# Designing a minibinder for an alpha/beta hydrolase

The target is an alpha/beta hydrolase from candidate phyla bacteria, and the sequence used may be one domain of it. Its site mixes greasy and aromatic side chains with a few charged ones, spread over helices, strands and loops. The chemical problem for a 73-residue minibinder is to cover nonpolar surface while leaving every buried polar group a partner.

Target sequence: MKSIIIIHGIGGYAGIHWQGWLADELEKLDYNVLMPEMPEADNPDRSEWLSTIKNLLKNVELKDLIIVGHSLGVTTALDFIEQSDQRINGLVSVSGFAEDYGAELNGEFLKQKNLDFKKIRDNLSWLQYYMEMTIPMLPKKP

Starting binder: MRVRVPVPGDDSYRLLIFYGDDFVEVLSVIASPDGRVFTVEADPDEDRDSIVVLLLQNERGELFLVRIRFEVQ

Predicted complex (target, then binder):
């Protein structure tokens, strides 16, 4: 069974913005979608977020799991993948640590624990960053 | 409004799904024959920021997400 977990970021909630729509559409494509409400989203604790994911995923077939992380949700995903004894299928990193301007959201949070990126890459079949485009909607002068 | 979205790298992608939020109507999403460029025709609100998301997949099943933000100035 193909599972997708969608992890929101700091100050977010399950289904915020496009994430709820994405979950609904992926379910139409026969994915088992998990979209947890992360604890204390306005004042997150890195280990508490990791524990939430570990508990939710304990019965999920990890080799078939895709993780979609937004912002701080990417950091939680990386923690999970690093500590996993099994390979995860894939990760989609949305505004996460390795985008074009790096991890901008919580520098102190990211400094709390070093990540072993070699182990993370070895525990993934694939890693994708998202592409963001901004189209300015300029008002036309009267 | 028409937005041209070239995917990076050498992979060909297909469109799995697309999404427009409450402040944009997506009229079409058309892939080039080689699956490397996606043309999005959308009608965003003039008064509100809006977002279109594309979810693409290559031949290996790997997902690629594109987020297009229409930003009011």
């Amino acid at each position: 069974m193909k599972s997708i977990i969608i992890i929101h970021g700091i100050g977010g909630y399950a289904g915020i913005h496009w994430q709820g729509w994405l979950a609904d559409e992926l379910e139409k494509l026969d994915y088992n979608v998990l979209m947890p409400e992360m604890p204390e989203a306005d004042n997150p604790d890195r280990s508490e977020w990791l524990s939430t994911i570990k508990n939710l995923l304990k019965n999920v077939e990890l080799k078939d799991l895709i993780i979609v992380g937004h912002s701080l949700g990417v950091t939680t995903a990386l923690d999970f993948i690093e500590q996993s004894d099994q390979r995860i299928n894939g990760l989609v990193s949305v505004s996460g640590f390795a985008e074009d301007y790096g991890a901008e959201l919580n520098g102190e949070f990211l400094k709390q624990k070093n990540l072993d990126f070699k182990k993370i890459r070895d525990n993934l079949s694939w890693l994708q960053y998202y592409m963001e485009m901004t189209i300015p909607m300029l008002p036309k002068k009267p | 409004m028409r937005v041209r979205v070239p995917v990076p790298g050498d992979d060909s992608y297909r469109l799995l799904i697309f999404y427009g939020d409450d402040f944009v109507e997506v009229l079409s999403v058309i892939a080039s024959p080689d699956g490397r460029v996606f043309t999005v025709e959308a009608d965003p609100d003039e008064d509100r920021d809006s977002i279109v998301v594309l979810l693409l997949q290559n031949e290996r099943g790997e997902l690629f997400l594109v987020r297009i933000r229409f930003e009011v100035q």

All structures and outcomes here come from computation, and no affinity has been measured. Each round alters the template, meaning the best design so far, and is judged against it. The first template is the starting binder, which the model cannot place on the target with confidence.

## The binder's second, fifth and sixth strands

Problem 1. Binder I17 and Y19, in the second strand, have no reliable contacts yet. Would I17L/Y19F tighten or loosen the grip on the target?

Solution. Loosen it, the model predicts. Reshaping one nonpolar side chain and removing a hydroxyl from the other leaves the placement uncertain, so no contact explains the decline.

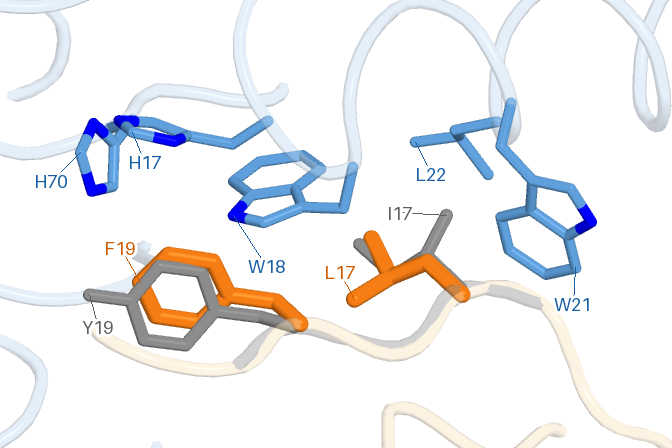
I17L/Y19F near target W18, W21 and L22, with the old binder laid onto the new pose; old side chains are gray, new ones orange and target residues blue. Only one of the repeated predictions is pictured each time, with dashes for its possible hydrogen bonds; the text counts only contacts that most of the models share.

Problem 2. Binder L55, in the fifth strand, also lacks an established partner. What does L55I do to binding?

Solution. It is predicted to impair binding. Isoleucine branches closer to the backbone than leucine, but with neither design reliably docked, the cause stays open.

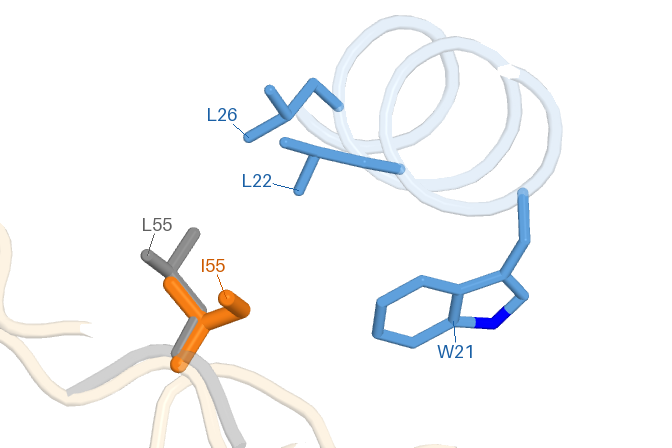
L55I beside target W21, L22 and L26.

Problem 3. Binder I68 and R69 lie in the sixth strand, their contacts unknown. Does I68K/R69W undermine the template?

Solution. Yes, predicted binding weakens. The pair moves a positive charge back one position and adds a bulky ring, and no trustworthy pose emerges to show which matters.

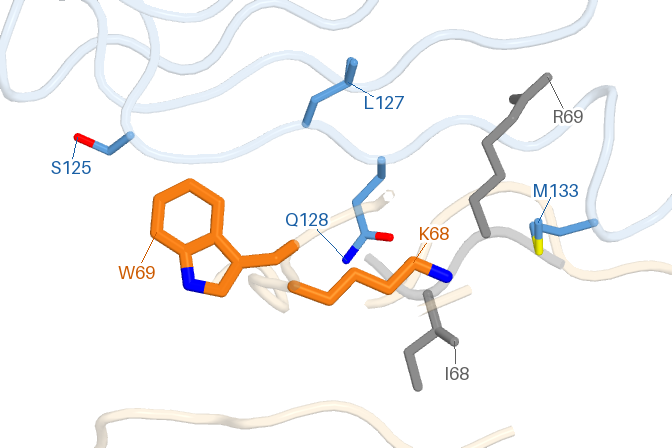
I68K/R69W near target S125, L127, Q128 and M133, with the old binder laid onto the new pose.

Problem 4. Binder E62 and R67 are charged residues of the same strand, without known partners. Is E62I/R67H harmful or helpful?

Solution. Harmful, apparently, for computed binding. The binder still has no definite position, and the two effects cannot be separated.

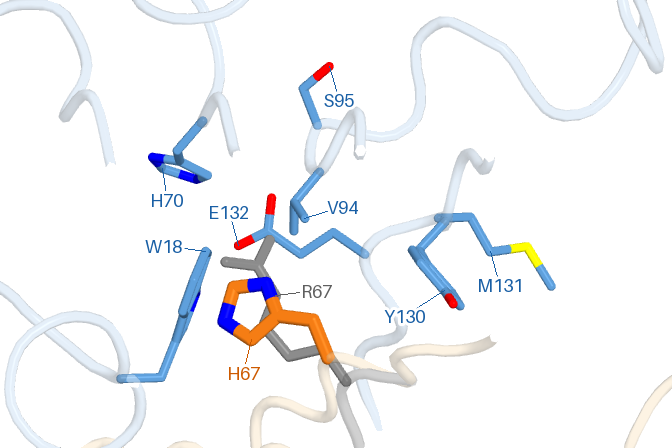
The R67H substitution of E62I/R67H, near target W18, Y130, M131 and E132.

Problem 5. Binder Y19 still has no dependable contacts. Would Y19L, which trades its ring for an aliphatic side chain, tighten or loosen the grip?

Solution. Loosen it, by prediction. Both variants lacking this tyrosine fare worse, though neither supplies a structure firm enough to say why.

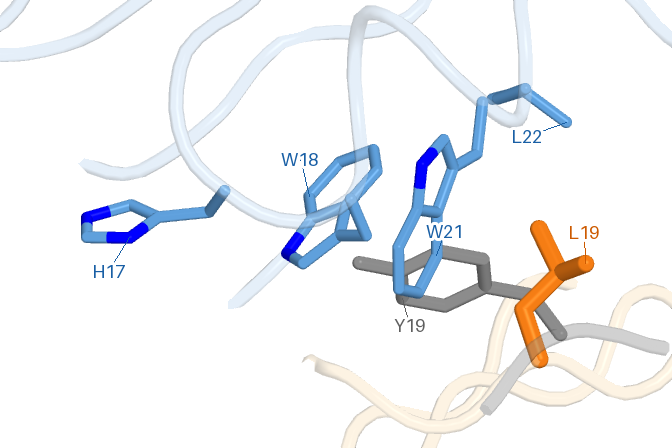
Y19L beside target H17, W18, W21 and L22.

Problem 6. Binder I17 and R69 likewise have no settled neighbours on the target. What does I17A/R69K do to binding?

Solution. It greatly enhances predicted binding, and this design becomes the template. A confident pose appears: binder A17 rests against W21 and E25 of a target helix, while binder K69 forms backbone hydrogen bonds with target M133 and I135. The sixth strand thus pairs with a target strand, as in a shared β-sheet. Alanine may let the helix approach more closely, and lysine may fit better than arginine, but neither is tested alone, so the credit belongs to the pair.

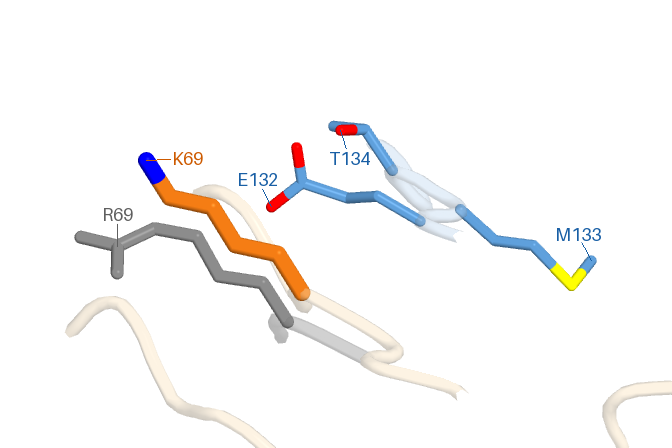
The R69K substitution of I17A/R69K, beside target E132, M133 and T134.

## The paired strand and its neighbours

Problem 7. Binder L65 nestles against target W18, L22 and V92, and its backbone hydrogen-bonds to target M131. Does L65V undermine what the template does well?

Solution. Yes, the modelled affinity falls sharply. Valine keeps the backbone bond and touches target V92 and Y130, but loses W18 and L22. It is probably too short to span this hydrophobic pocket.

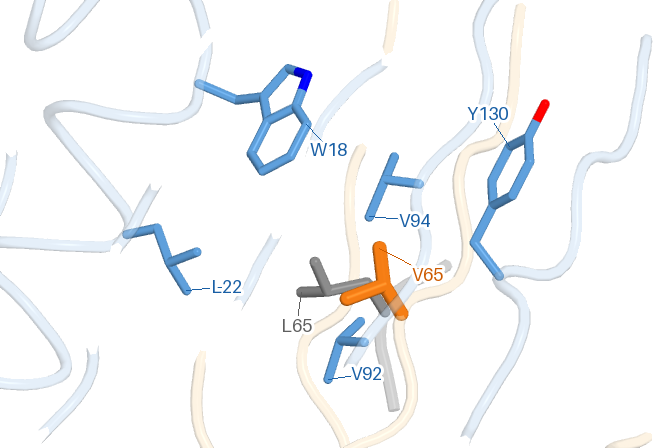
L65V among target W18, L22, V92, V94 and Y130.

Problem 8. Binder R67 lies against target W18 and Y130, makes a salt bridge with E132, and pairs its backbone with M131 and M133. Is R67Q harmful or helpful?

Solution. Helpful, apparently: predicted binding improves, and R67Q joins the template. Glutamine gives up the salt bridge, retains the backbone pairing and the Y130 contact, and gains a hydrogen bond to target W18. Its amide oxygen can accept a bond from the tryptophan NH, which arginine's side chain cannot. That may be worth more here than an ion pair.

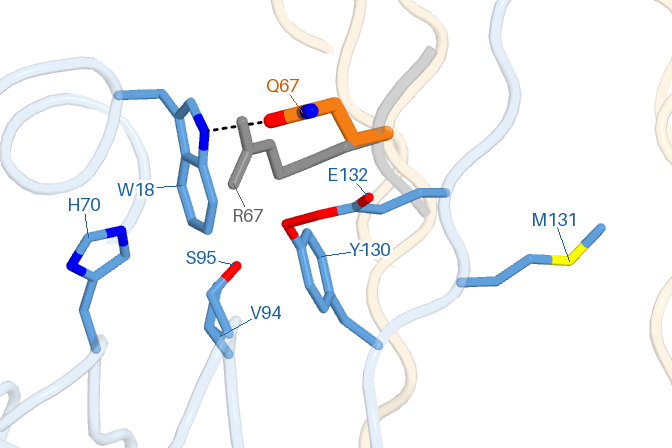
R67Q beside target W18, Y130, M131 and E132.

Problem 9. Binder P6, in the first strand, just grazes target M131, while binder E62 leans on target W126. Would P6F/E62Y tighten or loosen the grip?

Solution. Loosen it, in the model. F6 still only brushes M131, and Y62 still leans on W126. Two aromatic rings bring no new partners, and the contacts do not reveal which substitution costs more.

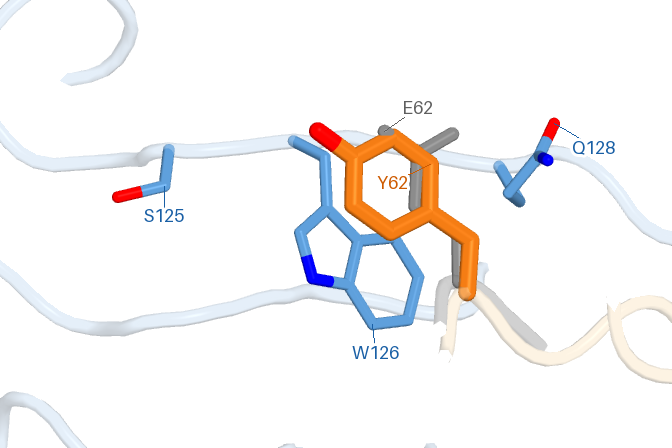
The E62Y substitution of P6F/E62Y, near target S125, W126 and Q128.

## The hydrophobic core and its rim

Problem 10. Binder L55 now sits against L22 and L26 on the target helix. What does L55H do to binding?

Solution. It severely impairs predicted binding. Histidine finds no lasting contact, and the binder shifts. Binder L16 leaves target L29, and binder A17 leaves target W21 and E25. Binder V3 and P8 pick up target M133 and Y129, while binder R60 approaches the similarly charged target R121. A polar ring seems a poor match for two leucines, and its cost appears to spread along the helix.

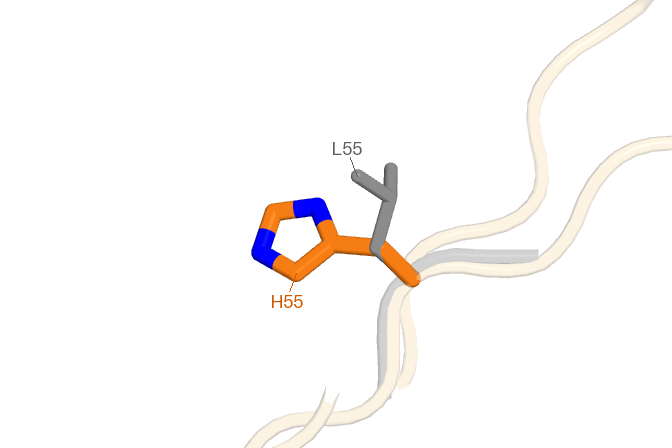
L55H with the old binder laid onto the new pose, and no target residue near enough to draw.

Problem 11. Binder L65 occupies the pocket of target W18, L22 and V92. Does L65M undermine the template?

Solution. Yes, computed binding is weaker. Methionine keeps all three contacts and the backbone bond to target M131, and adds target Y130, but binder Q67 loses its hydrogen bond to target W18. The longer, more flexible chain may disturb the arrangement around that tryptophan. Touching more residues need not mean fitting better.

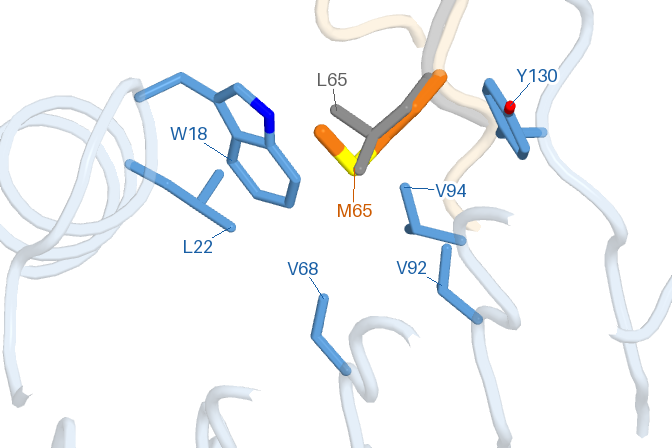
L65M among target W18, L22, V68, V92, V94 and Y130.

Problem 12. Binder L55 covers target L22 and L26. Binder E71, late in the sixth strand, touches target T134 and pairs its backbone with I135 and M137. Is L55Q/E71M harmful or helpful?

Solution. Very harmful, apparently: predicted binding collapses, and the model can no longer place the binder reliably. Given the histidine result, a polar residue at position 55 is the natural suspect, but this pair does not isolate it.

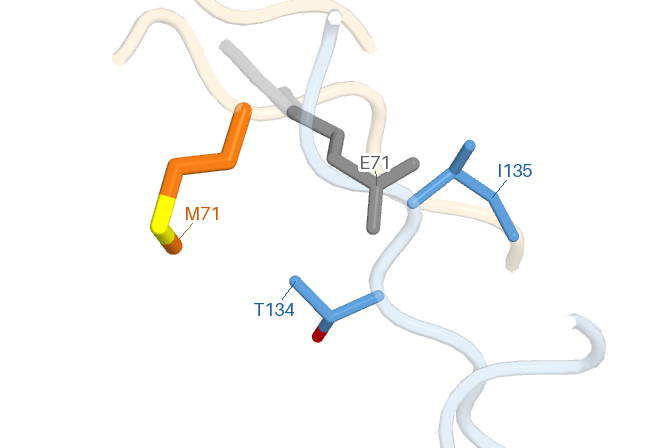
The E71M substitution of L55Q/E71M, beside target T134 and I135.

Problem 13. Binder E62 lies along target W126. Would E62L tighten or loosen the grip?

Solution. Loosen it greatly, the model says. Leucine still touches W126, and binder Q67 gains a hydrogen bond to target Y130. However, three nonpolar contacts disappear: binder L16 with target L29, binder L63 with target I66, and binder L65 with target V92. The binder seems to sit less snugly overall, although the local contact does not explain why.

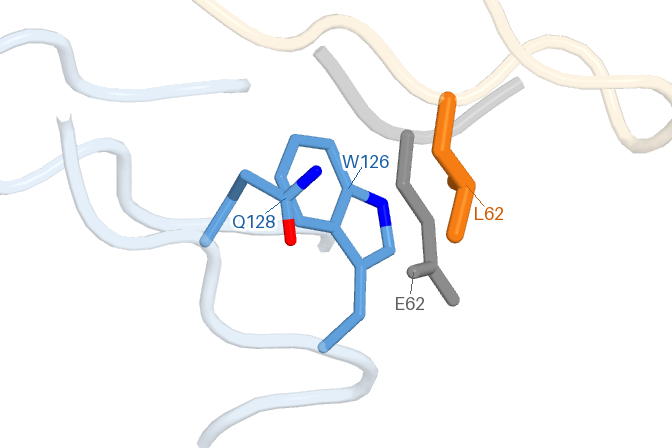
E62L beside target W126 and Q128.

Problem 14. Binder L65 is enclosed by target W18, L22 and V92, with its backbone bonded to target M131. What does L65K do to binding?

Solution. It drastically impairs predicted binding, and no dependable pose survives. Lysine would have to bury a charge among nonpolar groups, likely a steep cost. Together with valine and methionine, it suggests a pocket that selects for both shape and hydrophobicity.

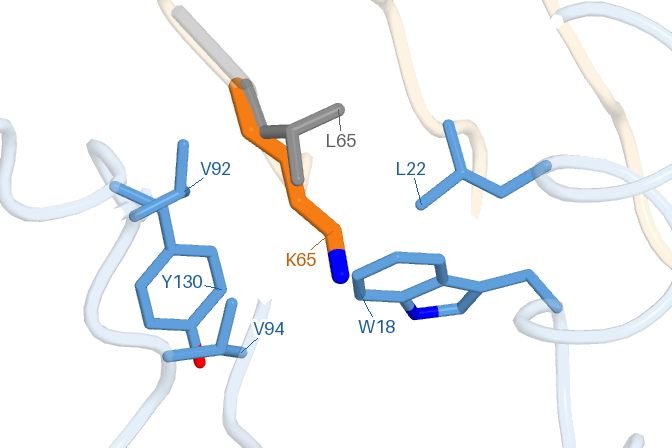
L65K laid onto the template's pose, among target W18, L22, V92, V94 and Y130.

## Polar positions along the interface

Problem 15. Binder Q67 hydrogen-bonds to target W18, touches Y130 and pairs its backbone with M131 and M133. Does Q67E undermine what the template does well?

Solution. No, it builds on it: predicted binding improves, and E67 is carried forward. Glutamate keeps all those interactions, despite placing a negative charge near target E132. A carboxylate is a stronger hydrogen-bond acceptor than an amide, which may benefit the bond to W18. Binder K69, which makes a salt bridge with E132 in this design, may also soften the repulsion.

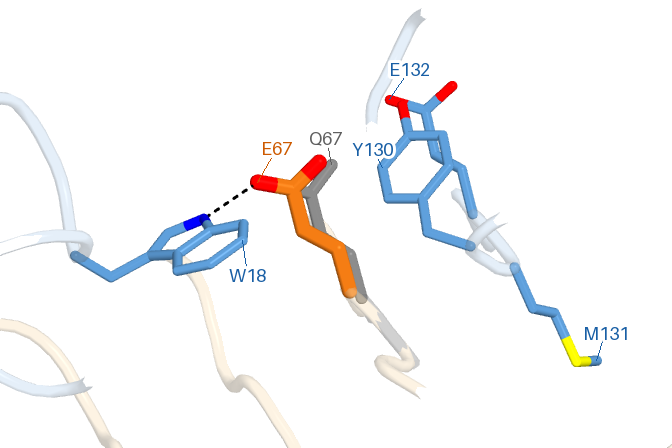
Q67E beside target W18, Y130, M131 and E132.

Problem 16. Binder E71 touches target T134 and makes backbone hydrogen bonds with I135 and M137. Is E71L harmful or helpful?

Solution. Neither, apparently. Computed binding is about the same, and the template keeps E71. Leucine preserves the same contacts, so this position probably contributes mainly through its backbone. That tolerance also points toward L55Q in round 12, although methionine itself is never tested alone at position 71.

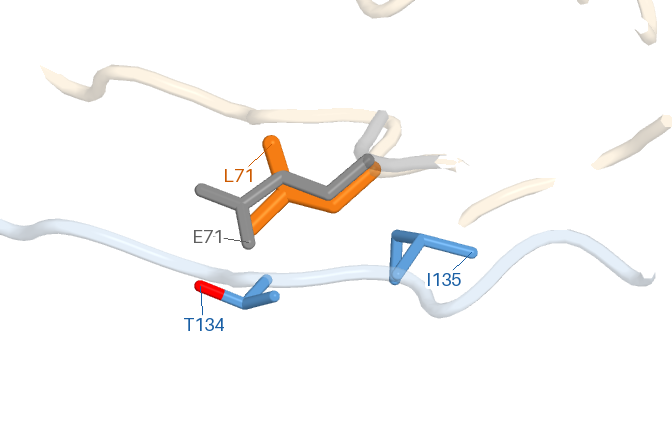
E71L beside target T134 and I135.

Problem 17. Binder E46, in a loop, rests against target K140. Would E46D tighten or loosen the grip?

Solution. Neither, likely. Predicted affinity hardly moves, and E46 stays. Aspartate keeps both the charge and the K140 contact, and a loop can plausibly accommodate the shorter side chain.

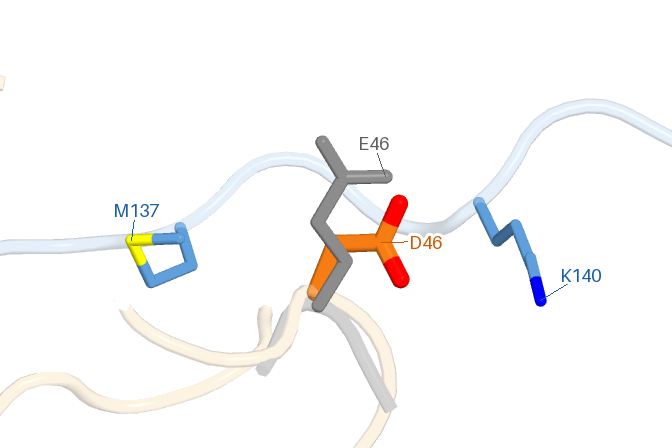
E46D near target M137 and K140.

Problem 18. In the current template, binder E62 both touches target W126 and hydrogen-bonds to target Q128. What does E62R do to binding?

Solution. It is expected to impair binding. Arginine maintains the W126 contact but loses the bond to Q128. That loss may contribute, but tyrosine and leucine fared worse on a template that did not show this bond. A broader inference is that glutamate's charge or shape suits this rim in a way the contacts only partly capture.

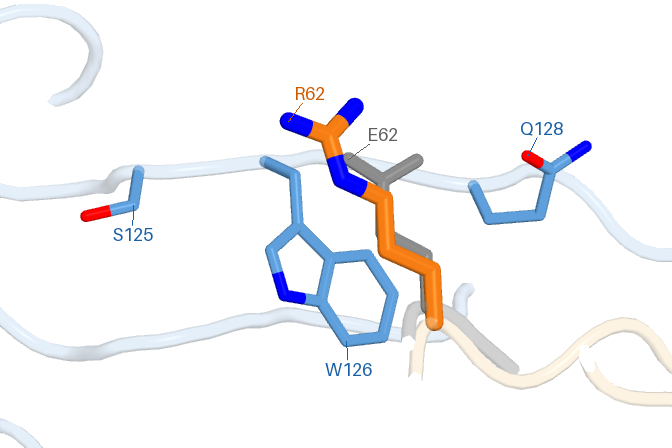
E62R beside target S125, W126 and Q128.

Problem 19. Binder N58, in the fifth strand, makes only glancing contact with target Q128. Does N58D undermine the template?

Solution. Yes, and the predicted loss is large. Aspartate has no persistent target contact. Binder E62 gains a hydrogen bond to target W126 and binder F64 meets target Y129, but binder L63 loses target I66. A new charge, or the loss of asparagine's hydrogen-bond donor, may rearrange this corner of the binder. The contacts alone do not account for so large an effect.

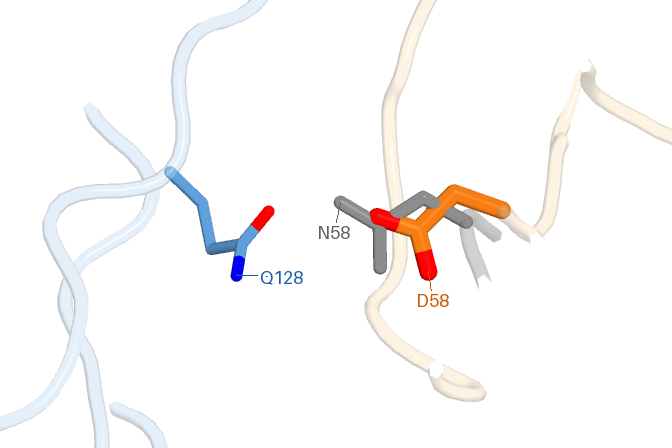
N58D near target Q128.

## What this target wants from a binder

The best design is the template from round 15, which differs from the start by I17A/R67E/R69K. It has a confidently modelled interface and far better predicted binding than the starting binder.

Final binder: MRVRVPVPGDDSYRLLAFYGDDFVEVLSVIASPDGRVFTVEADPDEDRDSIVVLLLQNERGELFLVEIKFEVQ

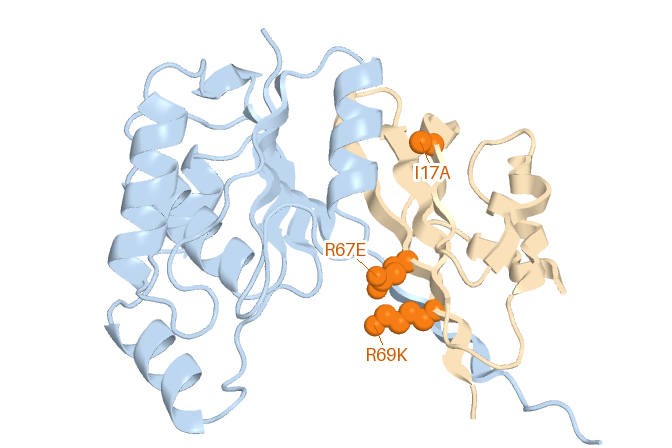
The whole final complex, with the target pale blue, the binder pale orange and the side chains that differ from the start as orange spheres.

The predictions favor a binder that pairs a strand with the target while covering the neighbouring helix. Binder positions 65, 67, 69 and 71 make backbone hydrogen bonds along target M131, M133, I135 and M137. Binder M1, V3, V5, V66 and F70 add nonpolar cover over that same stretch, though none is varied here.

In the core, the predictions favor leucine at binder position 65, against target W18, L22 and V92, and at position 55, against target L22 and L26. Shorter, longer or charged side chains at 65 and polar ones at 55 are best avoided. Small A17, facing target W21 and E25, is favored together with K69, beside target E132.

Binder position 67 appears to want a hydrogen-bond acceptor for target W18, with glutamate preferred even near a like charge. At the rim by target W126 and Q128, the predictions favor keeping binder E62 and neutral N58, since every variant that replaces either does worse. Binder position 71 tolerates leucine and position 46 tolerates aspartate, with no predicted gain from either.